# An antibody against the helical face of a NifU domain

The surface covered by this antibody Fv was mostly helical: a strip of nonpolar and aromatic side chains, bordered by acidic residues and a polar loop. It belonged to the NIF system FeS cluster assembly NifU N-terminal domain-containing protein from Campylobacterota.

Target sequence: MSDLTKEQEQKIKEHYDNPKNNKALENYNARGVGRNPDNWGQVDMYLLIDENEIVQDLGYEYKGCPTISFSASVFTEELKGVPLKDALTTTQAELDELNAQTNCDDCIKMILVAFIAANENYIQRAQGTNKEDYTFQMIELSIPYSPQACG

Starting design: VH: DVQLVESGGGLVQPGGSRKLSCAASGFTFSDSSMHWVRQAPEMGLEWVAYINNDGNKRYYGDTVKGRFTISRDNPKNTLFLQMTSLRSEDTAMYYCAREPHDEEEPPGVIDYWGQGTSVTVSS VL: NIMLTQSPSSLAVSAGERVTMSCKSTQSSPFSLIKDFYRAWYQQKPGQSPKLLIYWGAFRASGVPDRFTGSGSGTDFTLTINSVQPEDLAVYYCHQSYSGYTFGGGTKLEIK

Predicted starting complex, target first:
Amino acid sequence: MSDLTKEQEQKIKEHYDNPKNNKALENYNARGVGRNPDNWGQVDMYLLIDENEIVQDLGYEYKGCPTISFSASVFTEELKGVPLKDALTTTQAELDELNAQTNCDDCIKMILVAFIAANENYIQRAQGTNKEDYTFQMIELSIPYSPQACG
Amino acid sequence: DVQLVESGGGLVQPGGSRKLSCAASGFTFSDSSMHWVRQAPEMGLEWVAYINNDGNKRYYGDTVKGRFTISRDNPKNTLFLQMTSLRSEDTAMYYCAREPHDEEEPPGVIDYWGQGTSVTVSS
Amino acid sequence: NIMLTQSPSSLAVSAGERVTMSCKSTQSSPFSLIKDFYRAWYQQKPGQSPKLLIYWGAFRASGVPDRFTGSGSGTDFTLTINSVQPEDLAVYYCHQSYSGYTFGGGTKLEIK
Repeated sequence: MSDLTKEQEQKIKEHYDNPKNNKALENYNARGVGRNPDNWGQVDMYLLIDENEIVQDLGYEYKGCPTISFSASVFTEELKGVPLKDALTTTQAELDELNAQTNCDDCIKMILVAFIAANENYIQRAQGTNKEDYTFQMIELSIPYSPQACG
Repeated sequence: DVQLVESGGGLVQPGGSRKLSCAASGFTFSDSSMHWVRQAPEMGLEWVAYINNDGNKRYYGDTVKGRFTISRDNPKNTLFLQMTSLRSEDTAMYYCAREPHDEEEPPGVIDYWGQGTSVTVSS
Repeated sequence: NIMLTQSPSSLAVSAGERVTMSCKSTQSSPFSLIKDFYRAWYQQKPGQSPKLLIYWGAFRASGVPDRFTGSGSGTDFTLTINSVQPEDLAVYYCHQSYSGYTFGGGTKLEIK
């Protein structure tokens, strides 16, 4: 019990004091943005997805939410080395859970939506389907508002 | 020193209305999110409502949604809870509570509670 | 909705004894460390307002003695008091704010 408590406290402290991956990746091949239109909060998510469709590296930048650095640090560290399809399934399930609740932290939703947007950007880049008038190298999604969930 | 002082409680008949106030001092009120939490006699704590620092996000517990409205007046350092269509199960001590916004304080938790104001809904 | 179930509902111990109380959540992995960030314990002494005891699952709030320890992850959390003191007589509530705002039903600690 006490040994597990020390380990948990240290992990939380590490992410809180020294957030990981708070940067724009230089060699990304997917980028997504999650926005909160109500308060201009924003998360940029940068992914490097390898040829086996594994999330090899992640980076994020943000503004608006004071708690986002801790959560984004944990999120991006836990998804490193995870197959993209599994990361998406997990991220979508968590977003669905938060959207079903009446009172949710919008900062977490912006992280999840930014990752989903980055995956969509990856698909577009891989397919080349956006060759026409596309001028953006990323996809932006707003967090959904629900009267029965968080706004 | 942080202070939260609730007022406006009292005896109300079923179906009635009541507006609670909470006067805040000792911190920058407009930087904090605020909560109302209630406790029925000899019962546990029940979260009632949340409002963020500038008031543009407001959330309610399922048992009060549609009947209660949380609001704030940041220039006057005051939090409010407007209660309508009161029922006997709304009888409780109502606490004003702060969720801090300071990098040295833990965000996401309630770190200070007022002394409460009592509301009794009785016929 | 996340529900928090506390056990036992009450207990009585002698001063100096070790006490452990449990809180179980209906919410499961993933990202359990993020969810731990939104977990807290509150102490309510008789006739008083609640007071923050443990935040982020394991961190003691300012002025809280180190005999109080929060632990656990995922769905199972515990609050431990290593050597109970007479002033620890209170009801203890677990809380989560990751998805909604939910208190457990409380554990009442009495000192024999």

Residues are numbered sequentially along each chain, with no antibody numbering scheme, and binder residues are marked heavy or light. All structures here were computed, so every effect on binding is a prediction and not a measurement.

In the starting design, CDR-L1 lay across the helices carrying target I12, Y16, F70, V74, F75 and E94. CDR-L2 followed the target's first helix, while CDR-L3 and CDR-H2 met the loop around target N103. Each new design made one substitution in the best design so far.

## CDR-H2 and the light chain loops

The heavy R58K variant showed essentially unchanged predicted binding. Neither arginine nor lysine held a steady contact with the target at this CDR-H2 position, and the exchange preserved the positive charge. The starting design was retained.

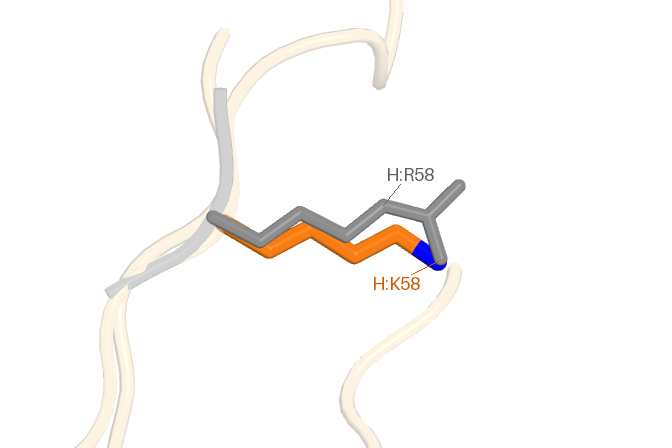
Heavy R58K, with the old side chain in gray and the new one in orange; target residues, blue in the close-ups, are too distant to appear here. These views use one predicted model apiece and draw its polar contacts as dashes; the discussion ignores those that don't recur across predictions.

With light L33W, modelled binding dropped sharply. The CDR-L1 leucine had rested against target K11, I12 and V74, bridging two helices. With tryptophan there, the antibody could not be placed on the target with confidence. The double ring was probably too large for the space between the helices, and leucine stayed.

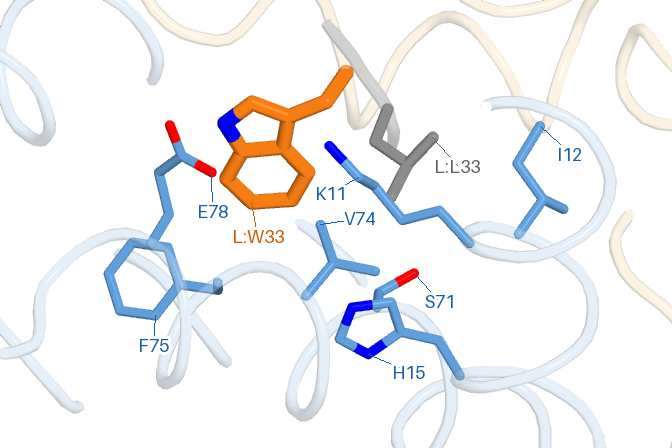
Light L33W among target K11, I12, H15, V74 and E78.

Light Y38F merited a look because it improved predicted binding. The CDR-L1 tyrosine had formed a hydrogen bond with target D105, whereas phenylalanine, lacking the hydroxyl, lay against target T67. Elsewhere, light S28 gained hydrogen bonds to target E94 and E97, and light S99 lost its packing against target Q101. A hydroxyl must shed water to enter an interface, and its bond may not have repaid that cost, although the new bonds at light S28 could also explain the gain. This became the best design so far.

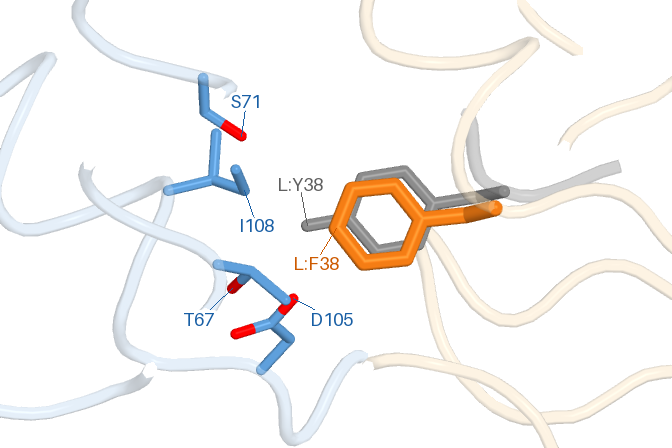
Light Y38F beside target T67, S71, D105 and I108.

The light W56F variant showed poorer predicted binding. In CDR-L2, tryptophan had spanned target I12 and Y16, but the smaller phenylalanine reached only Y16. Heavy P107 also parted from target Y16, light F38 left target T67, and light S99 lost a hydrogen bond to target Q101. The breadth of the ring seemed to matter, and tryptophan was kept.

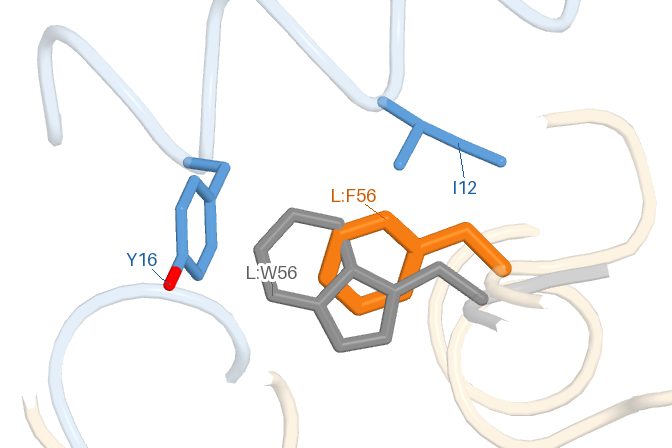
Light W56F next to target I12 and Y16.

When light S99R was tried, computed binding fell. The CDR-L3 serine had made a hydrogen bond to target Q101. Arginine preserved that bond, lay along target E97, L98 and Q101, and engaged E97 through both a salt bridge and a hydrogen bond to its backbone. These richer contacts did not explain the decline. Immobilizing and dehydrating a long charged side chain may have cost more than it returned, and the substitution was dropped.

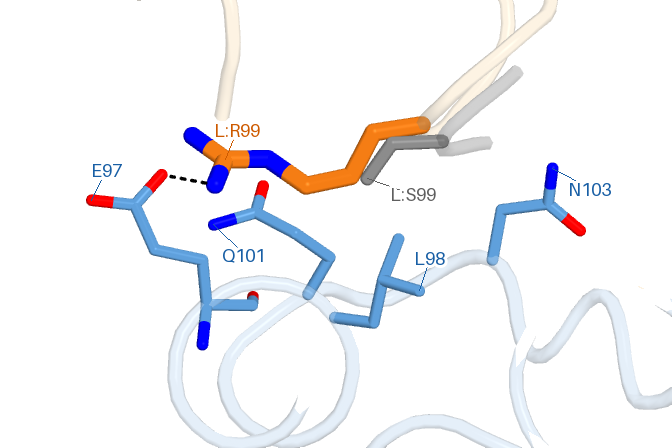
Light S99R with target E97, L98, Q101 and N103.

## CDR-L1 and CDR-L2 on the target helices

Light F37N deserved attention because it greatly impaired predicted binding. Phenylalanine had sat against the rings of target Y16 and F70, while asparagine only grazed target I12. The antibody shifted, separating light L33 from target K11 and light F38 from target T67. A small polar amide was apparently no substitute for a ring in this aromatic cluster, and phenylalanine remained.

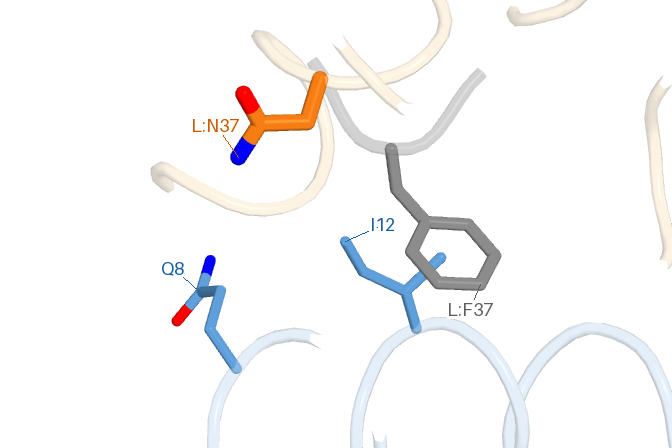
Light F37N near target Q8 and I12, with the earlier binder superimposed on the new pose.

The light L33Y variant showed much poorer predicted binding and was set aside. Leucine's fit against target K11, I12 and V74 gave way to a complex with no reliable arrangement. Tyrosine and tryptophan had now fared alike, which suggested that this site suited a compact aliphatic side chain and had little room for a large ring.

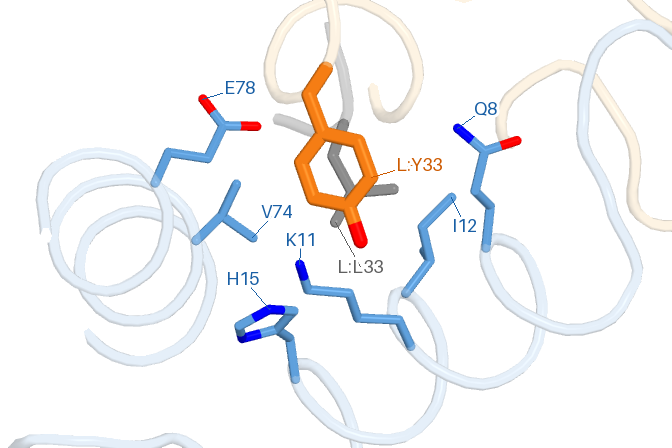
Light L33Y among target Q8, K11, I12, H15, V74 and E78.

With light F31L, modelled binding fell steeply. The CDR-L1 phenylalanine had touched target F75, L79, T90 and E94, and leucine held on to only F75 and E94. Light S28 also lost its hydrogen bond to target E94, and new peripheral contacts at light Q27 and S71 did not compensate. Since leucine is also nonpolar, the ring's reach and flat shape were the likely assets. The ring was retained.

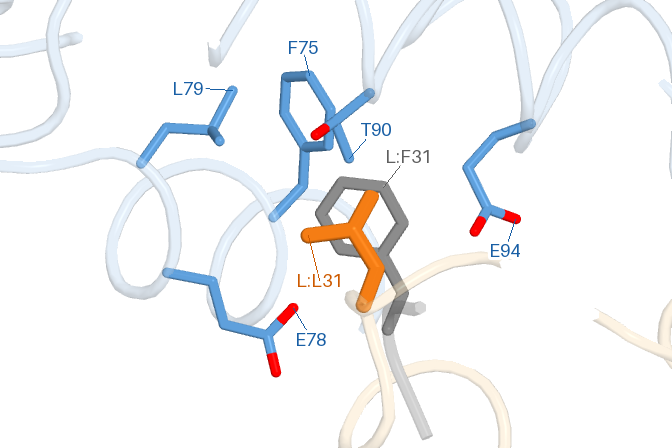
Light F31L beside target F75, E78, L79, T90 and E94.

Light A58K was instructive because it severely weakened predicted binding. The small CDR-L2 alanine had sat directly against target E9. Lysine can pair with glutamate, yet this variant yielded no dependable placement on the target. There was probably too little room for a long side chain so close to the helix, and alanine stayed.

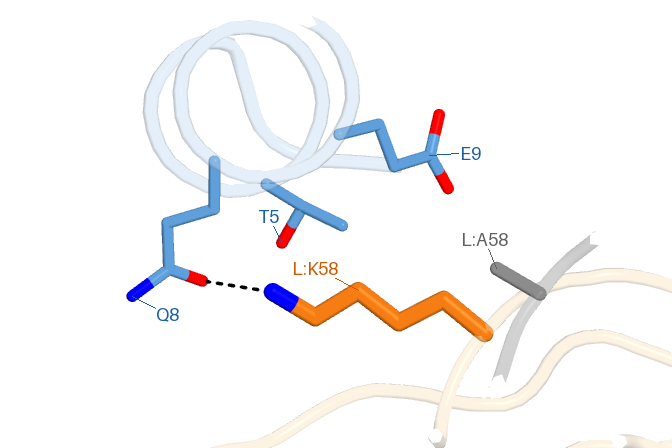
Light A58K near target T5, Q8 and E9.

## Around target P66 and T67

The heavy H101E variant showed better predicted binding. Histidine in CDR-H3 had only brushed target P66, whereas glutamate settled against it. In CDR-H2, heavy K57 gained contact with target N39 and heavy Y59 formed a hydrogen bond to target D106, although light S28 lost its backbone bond to target E97. The glutamate made no salt bridge, so the benefit may have come from closer seating of the heavy chain. It was carried forward alongside light Y38F.

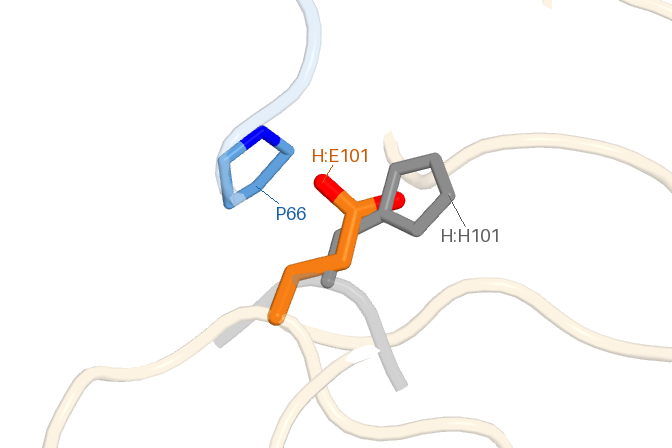
Heavy H101E next to target P66.

When light F38P was tried, computed binding dropped far below that of the best design so far. Phenylalanine had contacted target T67, but proline met target F70 in a different binding orientation. Proline removes the aromatic ring, restricts the backbone and lacks an amide hydrogen, so it may have reshaped CDR-L1. It was not adopted.

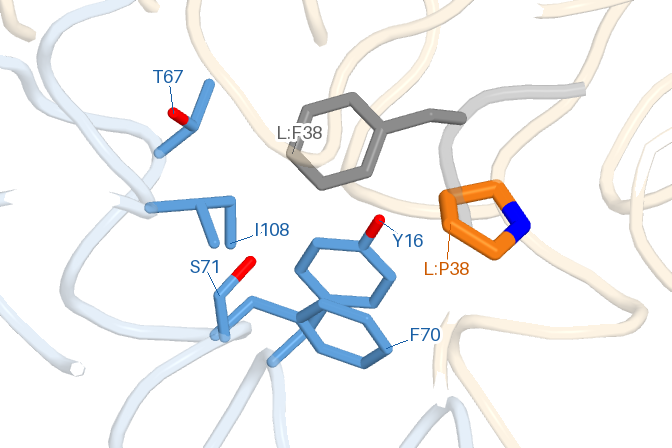
Light F38P with target Y16, T67, F70, S71 and I108.

Heavy E101M merited a look because it reduced predicted binding. Methionine scarcely reached target P66, where glutamate had made firm contact. Heavy K57 and Y59 lost contact with target N39 and D105, respectively, and light S73 lost a hydrogen bond to target Q8. Glutamate had thus outperformed both histidine and methionine, perhaps because its charge favored a loop position nearer the target, and it stayed.

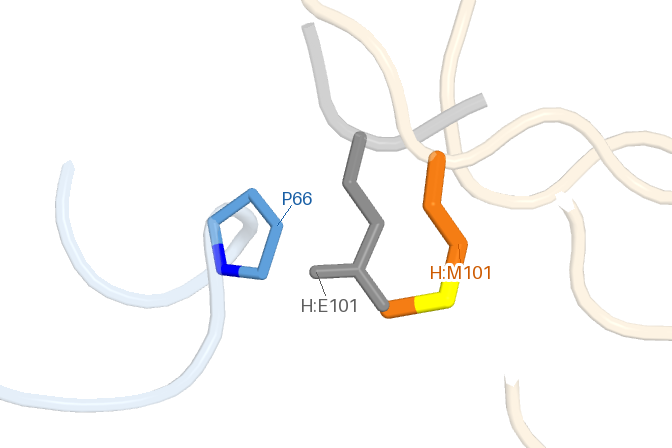
Heavy E101M beside target P66.

## From CDR-H2 back to the helical face

The heavy N56S variant showed about the same predicted binding. Asparagine had only skimmed target N39 and G151, and serine made no lasting contact. Heavy K57 left target N39, and the backbone hydrogen bond between heavy R58 and target G151 disappeared, suggesting that these rim contacts contributed little. The best design so far was unchanged.

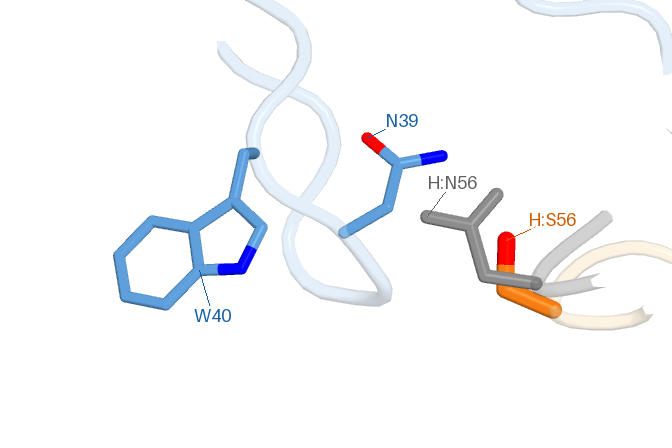
Heavy N56S near target N39 and W40.

With light F59W, modelled binding held roughly steady. The CDR-L2 phenylalanine had covered target E9, I12 and K13, and tryptophan kept E9 and K13. Light A58 parted from target E9, while light L33 and S71 picked up target Q8 and T5, respectively. The position seemed open enough for a larger ring, with gains offsetting losses, and phenylalanine was kept.

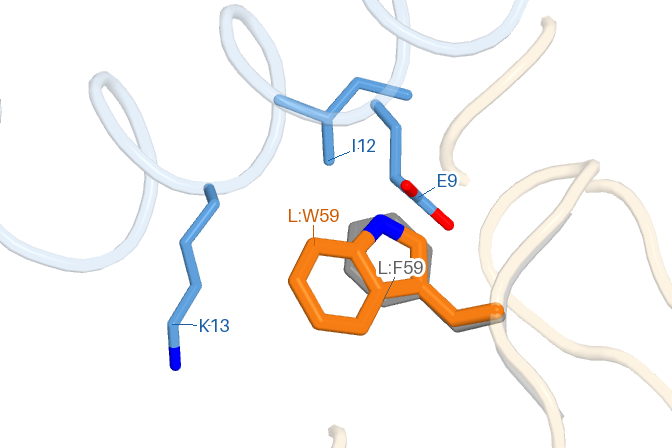
Light F59W alongside target E9, I12 and K13.

Light I34K deserved attention because it greatly impaired predicted binding. The CDR-L1 isoleucine had nestled against target S71, V74 and F75, and with lysine no trustworthy complex emerged. Burying a charge in this largely nonpolar patch was the probable penalty. The substitution was discarded.

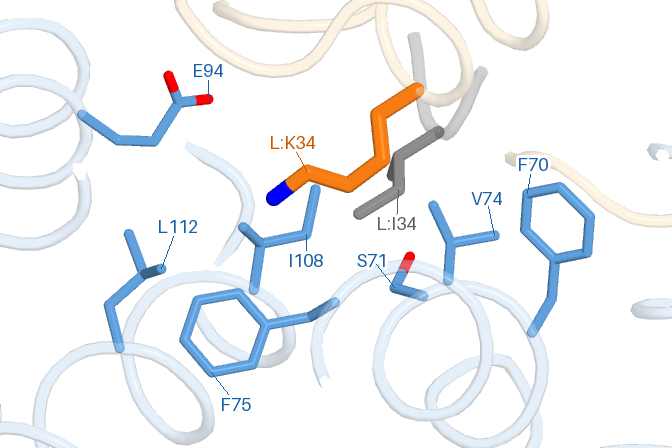
Light I34K among target F70, S71, V74, F75, E94 and I108.

## The interface as a whole

The best design overall was light Y38F/heavy H101E, which was predicted to bind far better than the starting design and had a confidently modelled interface.

Final design: VH: DVQLVESGGGLVQPGGSRKLSCAASGFTFSDSSMHWVRQAPEMGLEWVAYINNDGNKRYYGDTVKGRFTISRDNPKNTLFLQMTSLRSEDTAMYYCAREPEDEEEPPGVIDYWGQGTSVTVSS VL: NIMLTQSPSSLAVSAGERVTMSCKSTQSSPFSLIKDFFRAWYQQKPGQSPKLLIYWGAFRASGVPDRFTGSGSGTDFTLTINSVQPEDLAVYYCHQSYSGYTFGGGTKLEIK

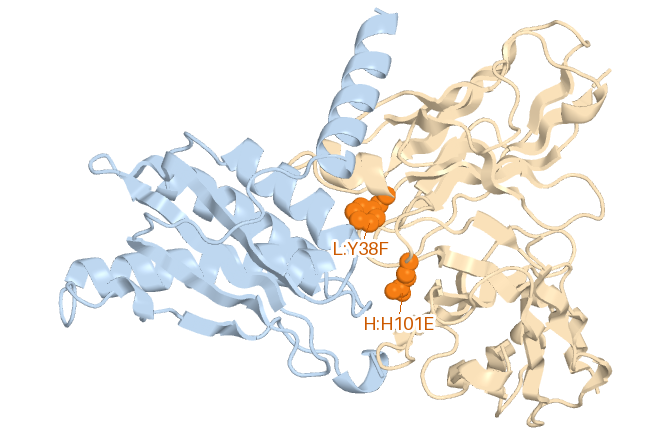
The whole final complex, with the target in pale blue, the binder in pale orange, and the side chains of light Y38F/heavy H101E as orange spheres.

The predictions favored closely fitted nonpolar side chains from the light chain on the target helices. Aromatic rings suited light F31 against target F75 and T90, light F37 against target Y16 and F70, and light W56 across target I12 and Y16. Branched aliphatic side chains suited light L33 and I34 around target V74, and a small one suited light A58 beside target E9. Near target T67 and P66, the preferred residues were phenylalanine at light 38 and glutamate at heavy 101.

Polar contacts surrounded this core, including salt bridges from light K35 to target E94 and from heavy K57 to target D106, though neither binder residue was varied. Heavy 56, heavy 58 and light 59 tolerated conservative substitutions without predicted gain. The predictions disfavored large rings at light 33, lysine at light 34 or 58, proline at light 38, arginine in place of light S99, and smaller replacements for the aromatic residues at light 31, 37 and 56.